The target is penicillinase repressor, a bacterial protein.

Target sequence: MQLSNSEEQLMEHLWKLEKAFMKDLLEAYPEPKPATTTVATLLKRMIDKKFVAYNEFGNSREYYPLVEKTVYFSKHVNGLISSFFNNSASQFASFFTKGTNLSASELEELRKIIDSEIQKKKK

Starting nanobody, with residues numbered sequentially along the chain: QVQLQESGGGLVQPGGSLRLSCAASGDVFSIYLMGWYRQSPGKQRELVATISEPRGARHVYSVKGRFTISRENAKNAWYLQMNSLKPEDTGVYYCHARDYDLDHSWGQGTQVTVSS

Predicted complex (target, then binder):
């Protein structure tokens, strides 16, 4: 069960906020902002899909993610690697770096991220 | 594929306690999010509590302070301790797991009836 594009946009705001009231979610959108009723409908769907839950504080709901961003997108990337790159992260990385218009600066940033992850696994 | 089996339901008087258990088998290392839902007659299945590594235990307001979700990784199990039970807690309780592929697994449900 997957989030729609509109649901993913809202979910990205919620992941950044970690927990949020409706007011906080609306403020996170760029102009033009969606209607409150539109966001409420998306939240209801995301709750039904078990991506979002909430705590009640008086008459207000404080929403929070049930699924972390890394888990959500890792599932999608792992599916691509499995289906199209022979379960090989290096084949995917080769495709991604050669097939995208990344600048040298962006490639340097990727290298730093990889180095950081290697150091975490050596600990 | 993860299989879930609930146990511990039953008939209890108001103010009593029950402990529900959920045992997981199959691909248990794929489980990311564990939880409990309940369904009262004529209503939709509703969240009661969740537990996960990054967020820990969370409970809905109506059960906070009375119910406690916990996990026992060595047994691939999680539990719902239900204290101070009320007639409104009556329903079928389902254990729930979400794996890293975001697929759901559900138990068959265990009946909890709170009645004098």
């Amino acid at each position: 069960m997957q989030l729609s594009n509109s649901e993913e946009q809202l979910m990205e705001h919620l992941w950044k906020l970690e927990k949020a009231f409706m007011k906080d979610l609306l403020e996170a959108y760029p102009e033009p902002k969606p209607a409150t009723t539109t966001v409420a409908t998306l939240l209801k769907r995301m709750i039904d899909k078990k991506f979002v839950a909430y705590n009640e504080f008086g008459n207000s709901r404080e929403y929070y993610p049930l699924v972390e961003k890394t888990v959500y997108f890792s599932k999608h990337v792992n599916g691509l690697i499995s289906s199209f790159f022979n379960n090989s992260a290096s084949q995917f990385a080769s495709f991604f770096t050669k097939g995208t218009n990344l600048s040298a600066s962006e490639l340097e940033e990727l290298r730093k991220i990889i180095d950081s992850e290697i150091q975490k696994k050596k600990k | 594929q993860v299989q879930l089996q609930e146990s511990g339901g039953g008939l209890v008087q108001p103010g009593g306690s029950l402990r529900l258990s959920c045992a997981a088998s199959g691909d248990v290392f794929s489980i990311y999010l564990m939880g409990w839902y309940r369904q009262s007659p004529g209503k939709q299945r509703e969240l009661v509590a969740t537990i996960s590594e990054p967020r820990g235990a969370r409970h809905v307001y109506s059960v906070k302070g009375r119910f406690t979700i916990s996990r026992e990784n060595a047994k691939n199990a999680w539990y719902l301790q239900m204290n101070s039970l009320k007639p409104e807690d009556t329903g079928v309780y389902y254990c729930h797991a979400r794996d890293y592929d975001l697929d759901h697994s559900w138990g068959q449900g265990t009946q909890v009836t709170v009645s004098s």

No measured binding data stand behind anything here; every structure and every effect is a prediction.

The starting nanobody is the first current lead. What follows if it takes two changes together, Tyr32Ser in CDR1 and Arg55Met in CDR2?

Result: The variant is computed to be strongly unfavorable, and the starting design stays the current lead. Its Tyr32 packs against the target's Val67, Glu68 and Val71, and the side chain hydrogen-bonds to the backbone of Glu68. Its Arg55 lies against Glu68 and forms a salt bridge with it. For the variant, the model finds no placement it can trust. A likely reason is that serine is too small to replace the tyrosine's contacts while methionine has no charge to offer Glu68, though the pair cannot be split into separate effects.

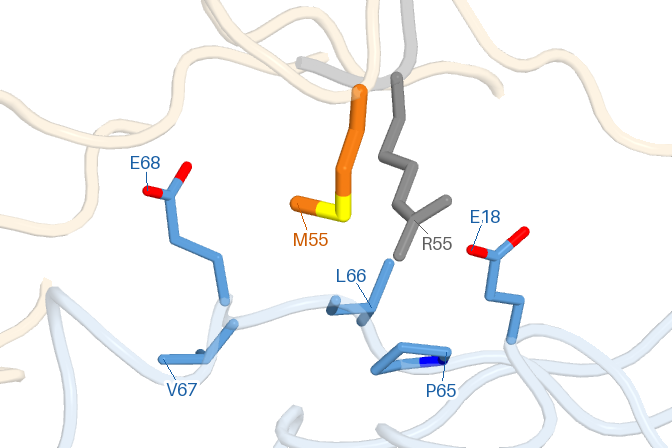
Close-up of Arg55Met, with the old side chain in gray, the new one in orange and the target's residues, including Pro65, Leu66, Val67 and Glu68, in blue. Dashes in these pictures mark polar contacts in a single prediction; the text follows the consensus of the predictions, so the two can differ.

How does the starting design respond to a single change in CDR3, Leu102Phe?

Result: This variant is predicted to bind worse, so the current lead is unchanged. Leu102 sits among the target's Phe51, Val67 and Tyr72, a largely hydrophobic group. Phenylalanine is hydrophobic too, but the modelled position of Phe102 is not reliable enough to read contacts from. Its larger size may be hard to fit here, which is only an inference.

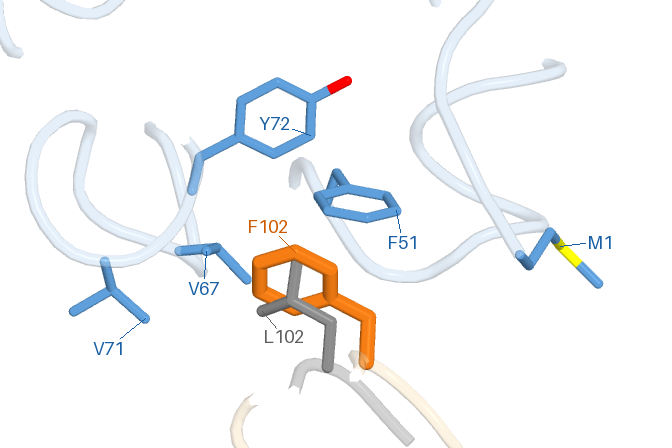
Close-up of Leu102Phe, with the target's Met1, Phe51, Val67, Val71 and Tyr72.

Two CDR2 arginines are replaced at once in the next variant, through the changes Arg55Phe and Arg58Leu. Is it better or worse than the starting design?

Result: It is predicted to bind far worse, and the lead does not move. Before the changes, Arg55 holds its salt bridge with the target's Glu68, and Arg58 packs against the target's Tyr64. Afterward neither new residue has a dependable modelled position. Both replacements are uncharged, so the salt bridge cannot survive, which probably accounts for part of the loss. How much belongs to each position stays open.

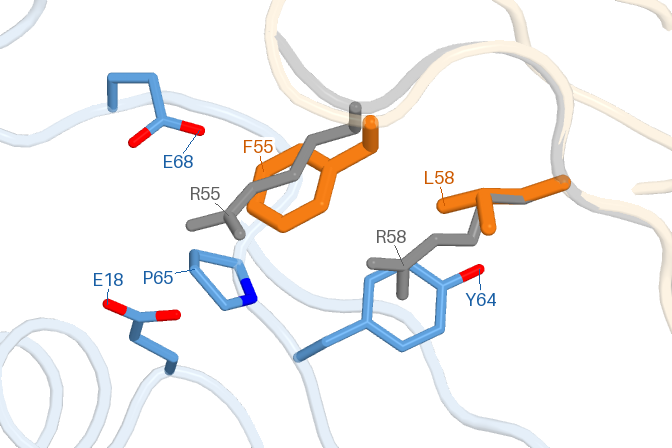
Close-up of Arg55Phe and Arg58Leu, the variant laid onto the earlier design's pose, with the target's Tyr64, Pro65 and Glu68 among the residues drawn.

What if only the second of those CDR2 positions is altered, with the change Arg58Thr?

Result: Even alone, this change is computed to be strongly unfavorable, and the starting design remains the current lead. Arg58 packs against the target's Tyr64; the model gives no trustworthy position for Thr58. Threonine is much smaller and may cover less of that ring. Still, one lost contact does not fully explain so large a drop.

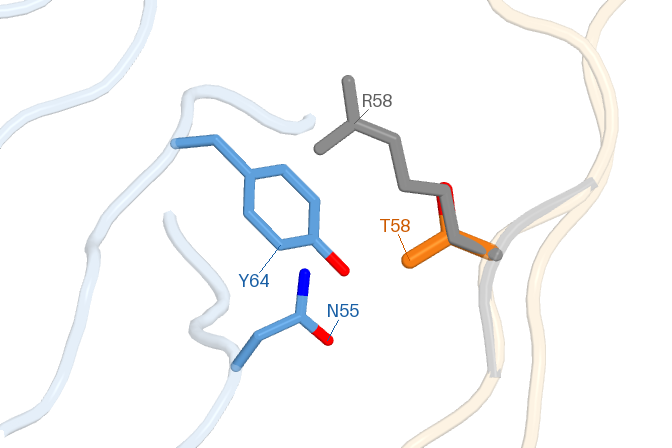
Close-up of Arg58Thr, the variant laid onto the earlier design's pose, with the target's Asn55 and Tyr64.

Consider next a pair of changes to the starting design: Tyr32Ile in CDR1 and Pro54Lys in CDR2. Where does this variant land?

Result: It lands far below the current lead in predicted binding and is set aside. Tyr32 contributes packing on the target's Val67, Glu68 and Val71 plus a side-chain hydrogen bond to the backbone of Glu68, while Pro54 rests on Glu68. No reliable pose emerges for the replacements. Isoleucine is hydrophobic but cannot make the tyrosine's side-chain hydrogen bond, a plausible source of loss. The contribution of Pro54Lys cannot be told apart.

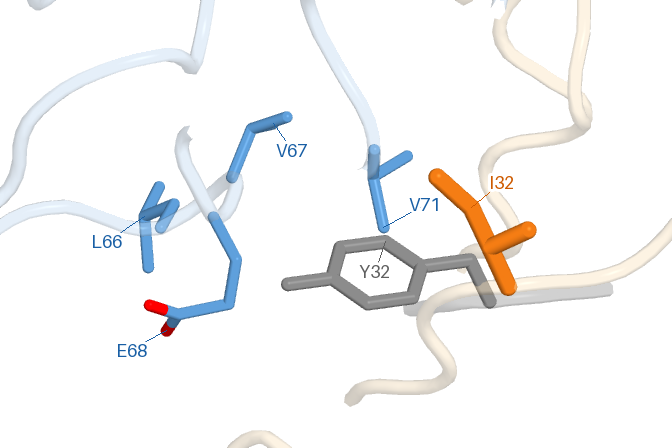
Close-up of Tyr32Ile, with the target's Leu66, Val67, Glu68 and Val71.

Can a very small change in CDR1, Leu33Ile, matter to the starting design?

Result: It is computed to be favorable, and the variant with Ile33 becomes the current lead. The contacts say little about why. Leu33 only grazes the target's Leu66, and Ile33 touches Leu66 and Val67 just as lightly. The two side chains are equally hydrophobic in character and contain the same atoms, so the gain is left without a clear explanation.

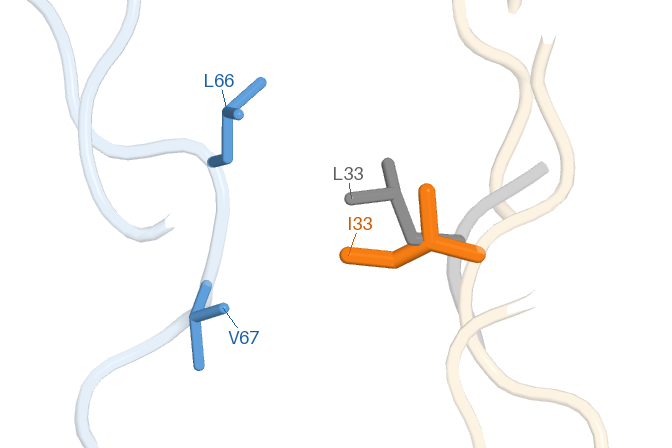
Close-up of Leu33Ile, with the target's Leu66 and Val67.

With Ile33 now in place, how does the CDR3 change Leu102Phe fare?

Result: The variant is predicted to bind worse, and the current lead keeps Leu102. This time the pose is clear, and it shows more contact, not less. Phe102 still meets the target's Phe51, Val67 and Tyr72 and adds Val71 and Lys75, while the neighboring Asp101 gains packing and a salt bridge with Lys75. These contacts do not explain the decline; a longer list of contacts need not mean stronger predicted binding.

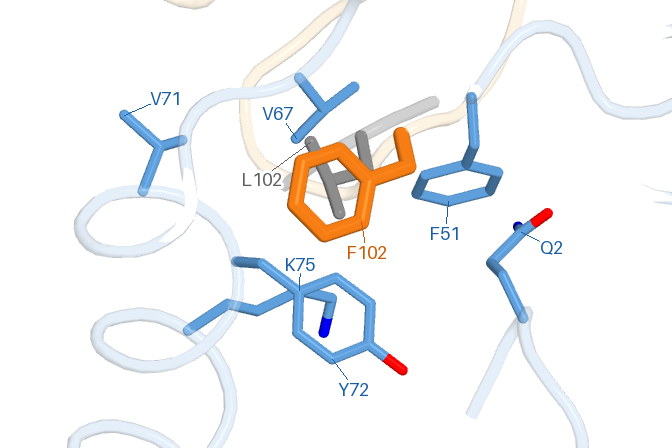
Close-up of Leu102Phe in the Ile33 background, with the target's Phe51, Val67, Val71, Tyr72 and Lys75 among the residues drawn.

Position 58 in CDR2 can also take a branched hydrophobic residue. What does Arg58Ile do to the current lead?

Result: Arg58Ile is computed to be unfavorable, so Arg58 is kept. In the current lead, Arg58 packs on the target's Tyr64 and its side chain hydrogen-bonds to the backbone of Pro65. Ile58 keeps the packing but not the hydrogen bond. That fits simple polarity: isoleucine's side chain has nothing with which to form one, and this may be the cost.

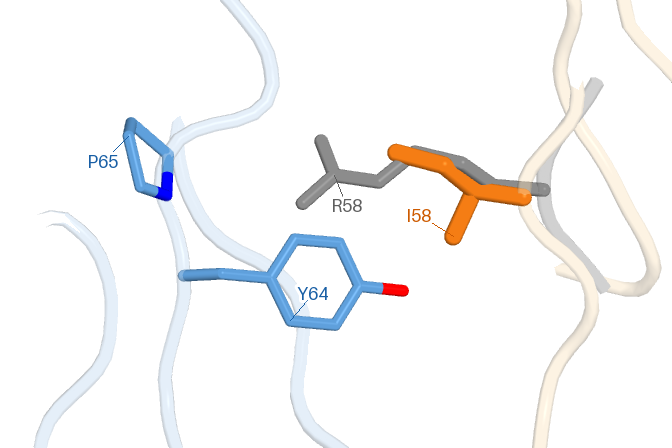
Close-up of Arg58Ile, with the target's Tyr64 and Pro65.

A broader variant makes four changes to the current lead: Tyr32Asp in CDR1, Arg58Pro in CDR2, and Tyr100Ser and Leu102Ile in CDR3. What is the combined effect?

Result: The combination is predicted to bind far worse and is not carried forward. The residues replaced cover much of the interface: Tyr32 on the target's Val67 and Val71, with its hydrogen bond to the Glu68 backbone; Arg58 on Tyr64 and the Pro65 backbone; Tyr100 on Val71; and Leu102 on Phe51, Val67 and Tyr72. None of the new residues has a dependable position. Losing two tyrosines probably strips away aromatic packing, but no single change can be blamed.

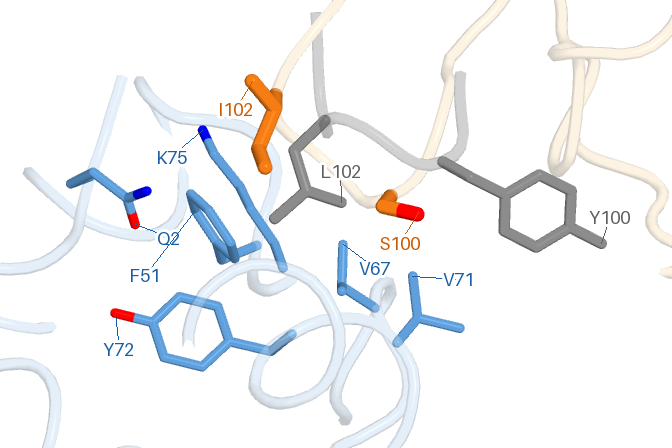
Close-up of Leu102Ile and Tyr100Ser, the variant laid onto the earlier design's pose, with the target's Phe51, Val67, Val71, Tyr72 and Lys75 among the residues drawn.

Another four-part variant combines Pro54Met and Arg58Lys in CDR2 with Arg98Ile and His104Asn in CDR3. How does it compare with the current lead?

Result: It is predicted to bind better and becomes the current lead, carrying all four changes. Met54 keeps the contact with the target's Glu68 and adds Val71. Lys58 stays on Tyr64 but gives up the hydrogen bond to the Pro65 backbone, which Arg55 now makes instead. Arg98 had hydrogen-bonded to the backbone of Lys49 and Lys50 and packed on Phe51 and Val67; Ile98 packs on Leu66, as Ile33 now does. Asn104 remains against Lys50, as His104 was. The added hydrophobic contacts may help, but the four contributions cannot be separated.

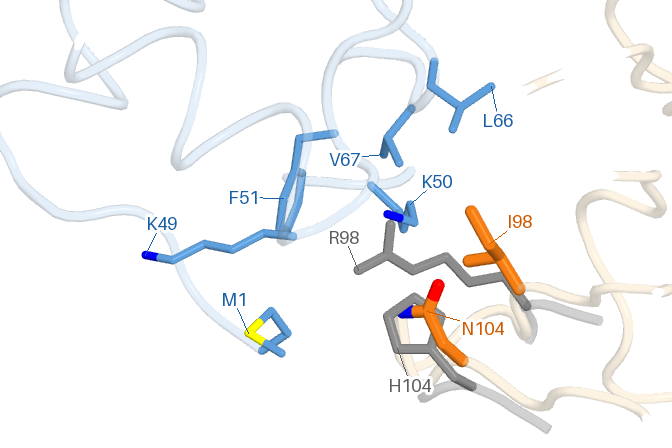
Close-up of Arg98Ile and His104Asn, with the target's Lys49, Lys50, Phe51, Leu66 and Val67 among the residues drawn.

What becomes of the current lead when its new CDR2 lysine is replaced, by Lys58Asn?

Result: The change is computed to be neutral, and Lys58 is retained. Lysine packs on the target's Tyr64, whereas the shorter asparagine only brushes it. Nearby, Tyr61 also loses a hydrogen bond from its backbone to the target's Asn55. With no shift in predicted binding, these contacts seem to carry little weight in this background.

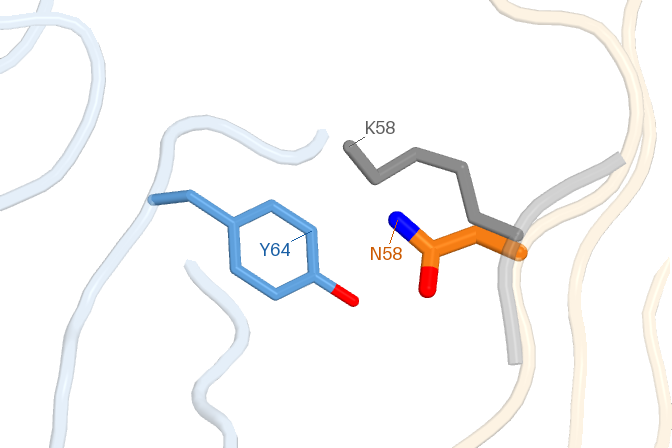
Close-up of Lys58Asn, with the target's Tyr64.

In CDR1, what does Tyr32Lys do to the current lead?

Result: Predicted binding falls sharply, and Tyr32 stays. The tyrosine packs on the target's Val67 and Val71 and hydrogen-bonds through its side chain to the Glu68 backbone; Lys32 has no position the model can vouch for. Lysine lacks an aromatic ring and brings a charge toward two valines, a poor chemical match that may explain the loss.

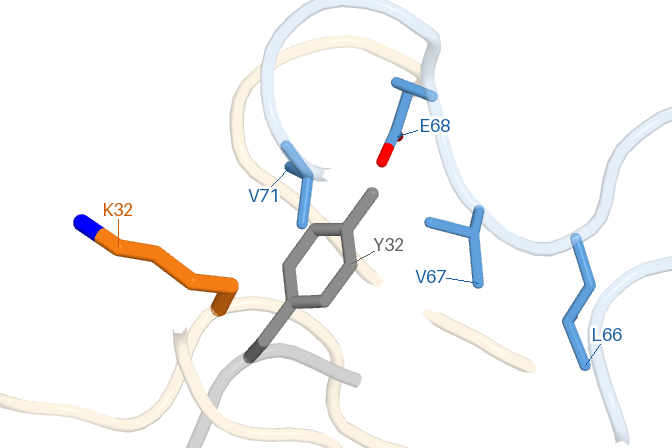
Close-up of Tyr32Lys, with the target's Leu66, Val67, Glu68 and Val71.

The next variant joins Ile33Tyr in CDR1 to Asn104Asp in CDR3. Is the pair an advance on the current lead?

Result: No, it is computed to be strongly unfavorable. In the current lead, Ile33 packs on the target's Leu66 and Asn104 on Lys50, and the variant yields no reliable pose to set beside this. Tyrosine is much bulkier than isoleucine and may not fit at position 33. That remains a guess, because Asn104Asp arrives at the same time.

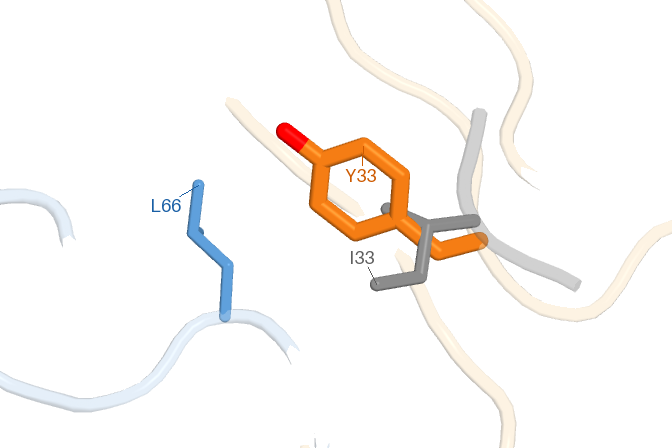
Close-up of Ile33Tyr, with the target's Leu66.

Does the charge at CDR3 position 101 matter in the current lead, if Asp101Asn removes it?

Result: Apparently not much: the variant is predicted to bind about equally well, and Asp101 is kept. Both aspartate and asparagine come only lightly near the target's Lys75. With no salt bridge modelled in this lead, there is probably little charge pairing to lose.

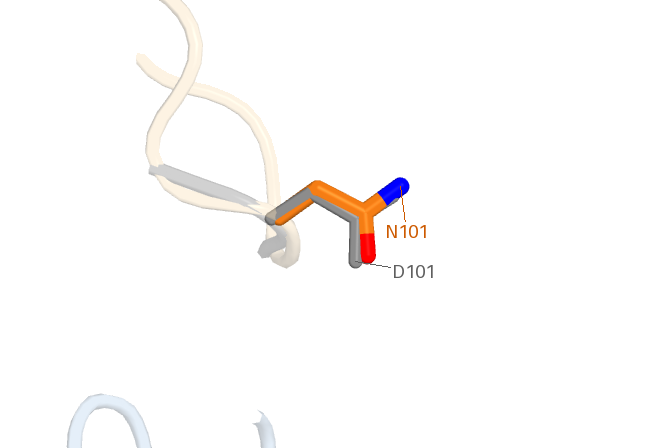
Close-up of Asp101Asn, the old binder laid onto the new pose, with no target residue close enough to be drawn.

What if CDR3 position 102 becomes polar, through Leu102Asn?

Result: This is predicted to bind far worse, and the current lead stands. Leu102 packs on the target's Phe51, Val67, Tyr72 and Lys75, while Asn102 cannot be placed with confidence. Asparagine is polar and poorly suited to such hydrophobic surroundings, which is the likely reason.

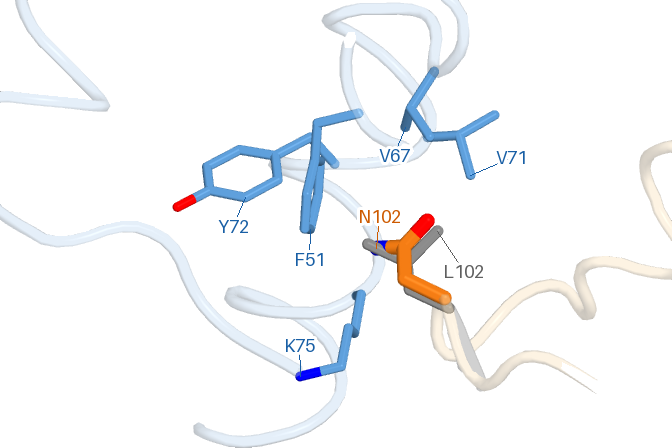
Close-up of Leu102Asn, the variant laid onto the earlier design's pose, with the target's Phe51, Val67, Val71, Tyr72 and Lys75.

Two CDR3 changes are now made together in the current lead, Ile98Met and Leu102Phe. What do they do as a pair?

Result: The pair is computed to be favorable, and this variant becomes the current lead. Met98 packs on the target's Lys50 and Val67, where Ile98 had touched Leu66. Phe102 keeps all of Leu102's contacts and adds Val71. Asp101 gains packing and a salt bridge with Lys75, plus a backbone-to-backbone hydrogen bond with Met1, while Ile33 lets go of Leu66. Phenylalanine at 102 was unfavorable in two earlier backgrounds, so its effect seems to depend on its neighbors. Whether Met98 is the partner that matters is untested.

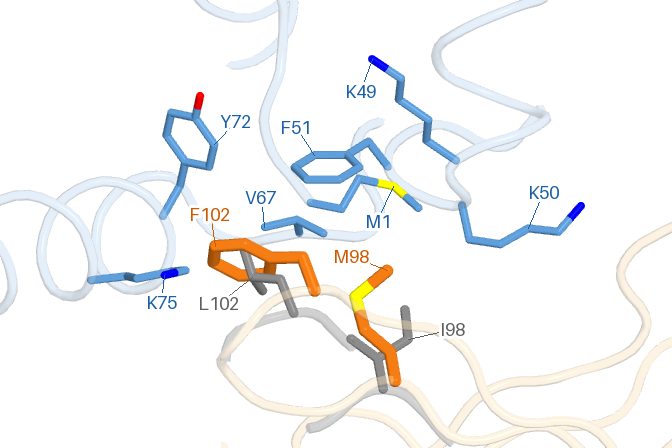
Close-up of Leu102Phe and Ile98Met, with the target's Lys50, Phe51, Val67, Tyr72 and Lys75 among the residues drawn.

How does Lys58Asn in CDR2 behave in this new background?

Result: It is predicted to make no real difference, so Lys58 remains. Here the lysine has no steady contact with the target, and Asn58 forms a hydrogen bond to the target's Tyr64. One added polar contact does not shift the prediction, perhaps because it adds little at this position.

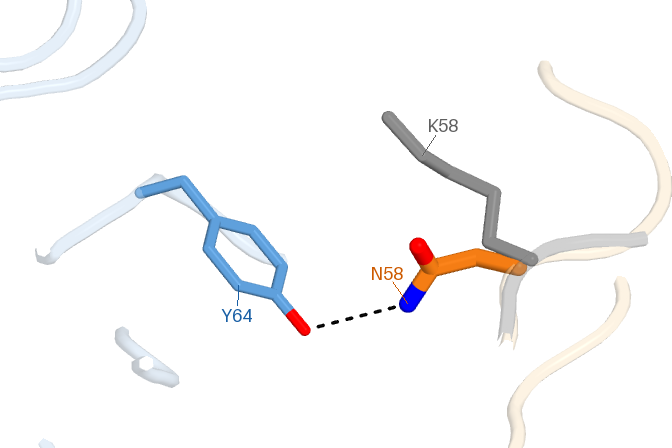
Close-up of Lys58Asn in the Met98 and Phe102 background, with the target's Tyr64.

Would a charged residue serve the current lead better at CDR2 position 54, as in Met54Arg?

Result: The change comes out neutral, and Met54 is kept. Methionine packs on the target's Glu68 and Val71. Arginine stays on Glu68, adds a salt bridge with it and a hydrogen bond to Thr70, but no longer packs on Val71. The charge pairing gained may be offset by the hydrophobic contact lost.

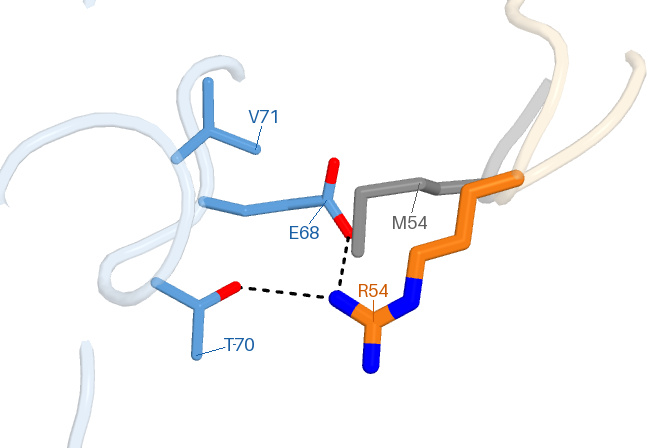
Close-up of Met54Arg, with the target's Glu68, Thr70 and Val71.

The overall best design is therefore the variant that brought in Met98 and Phe102, and it is predicted to bind far better than the starting nanobody. Relative to that start it carries Leu33Ile, Pro54Met, Arg58Lys, Arg98Met, Leu102Phe and His104Asn.

Final sequence: QVQLQESGGGLVQPGGSLRLSCAASGDVFSIYIMGWYRQSPGKQRELVATISEMRGAKHVYSVKGRFTISRENAKNAWYLQMNSLKPEDTGVYYCHAMDYDFDNSWGQGTQVTVSS

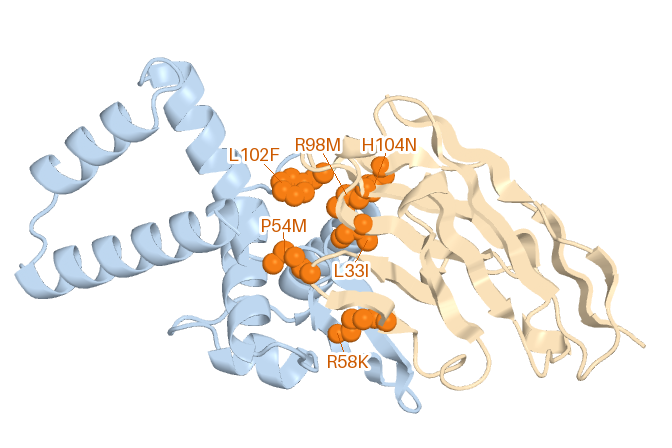
The whole final complex, with the target in pale blue, the binder in pale orange and the side chains that differ from the start as orange spheres.

What does this target want from a binder? The predictions favor a tyrosine at position 32, packed on the target's Val67 and Val71 and hydrogen-bonded to the Glu68 backbone. Serine, isoleucine, aspartate and lysine all accompany large predicted losses there, though only lysine was tried alone. Position 102 calls for a hydrophobic side chain among Phe51, Val67 and Tyr72. Asparagine fails badly, and phenylalanine is favored only in the later background, alongside Met98.

Arg55 is worth keeping for its salt bridge with Glu68; both variants that lost it did much worse, but each carried a second change. At position 54, methionine and arginine are predicted to serve equally well. Position 58 depends on its setting: replacing arginine with threonine or isoleucine was costly early on, yet lysine and asparagine are interchangeable in the later leads. Hydrophobic residues at 98 appear in both later leads, although never tested alone. Isoleucine is favored over leucine at 33, and tyrosine there is suspect. Asn104 sits well against Lys50, with its own share of the gain unknown.

The predictions therefore advise against small or charged residues in place of Tyr32, polar ones at 102, and the loss of Arg55's charge. They also advise against judging a change by its number of contacts, or assuming that its effect will be the same in every background.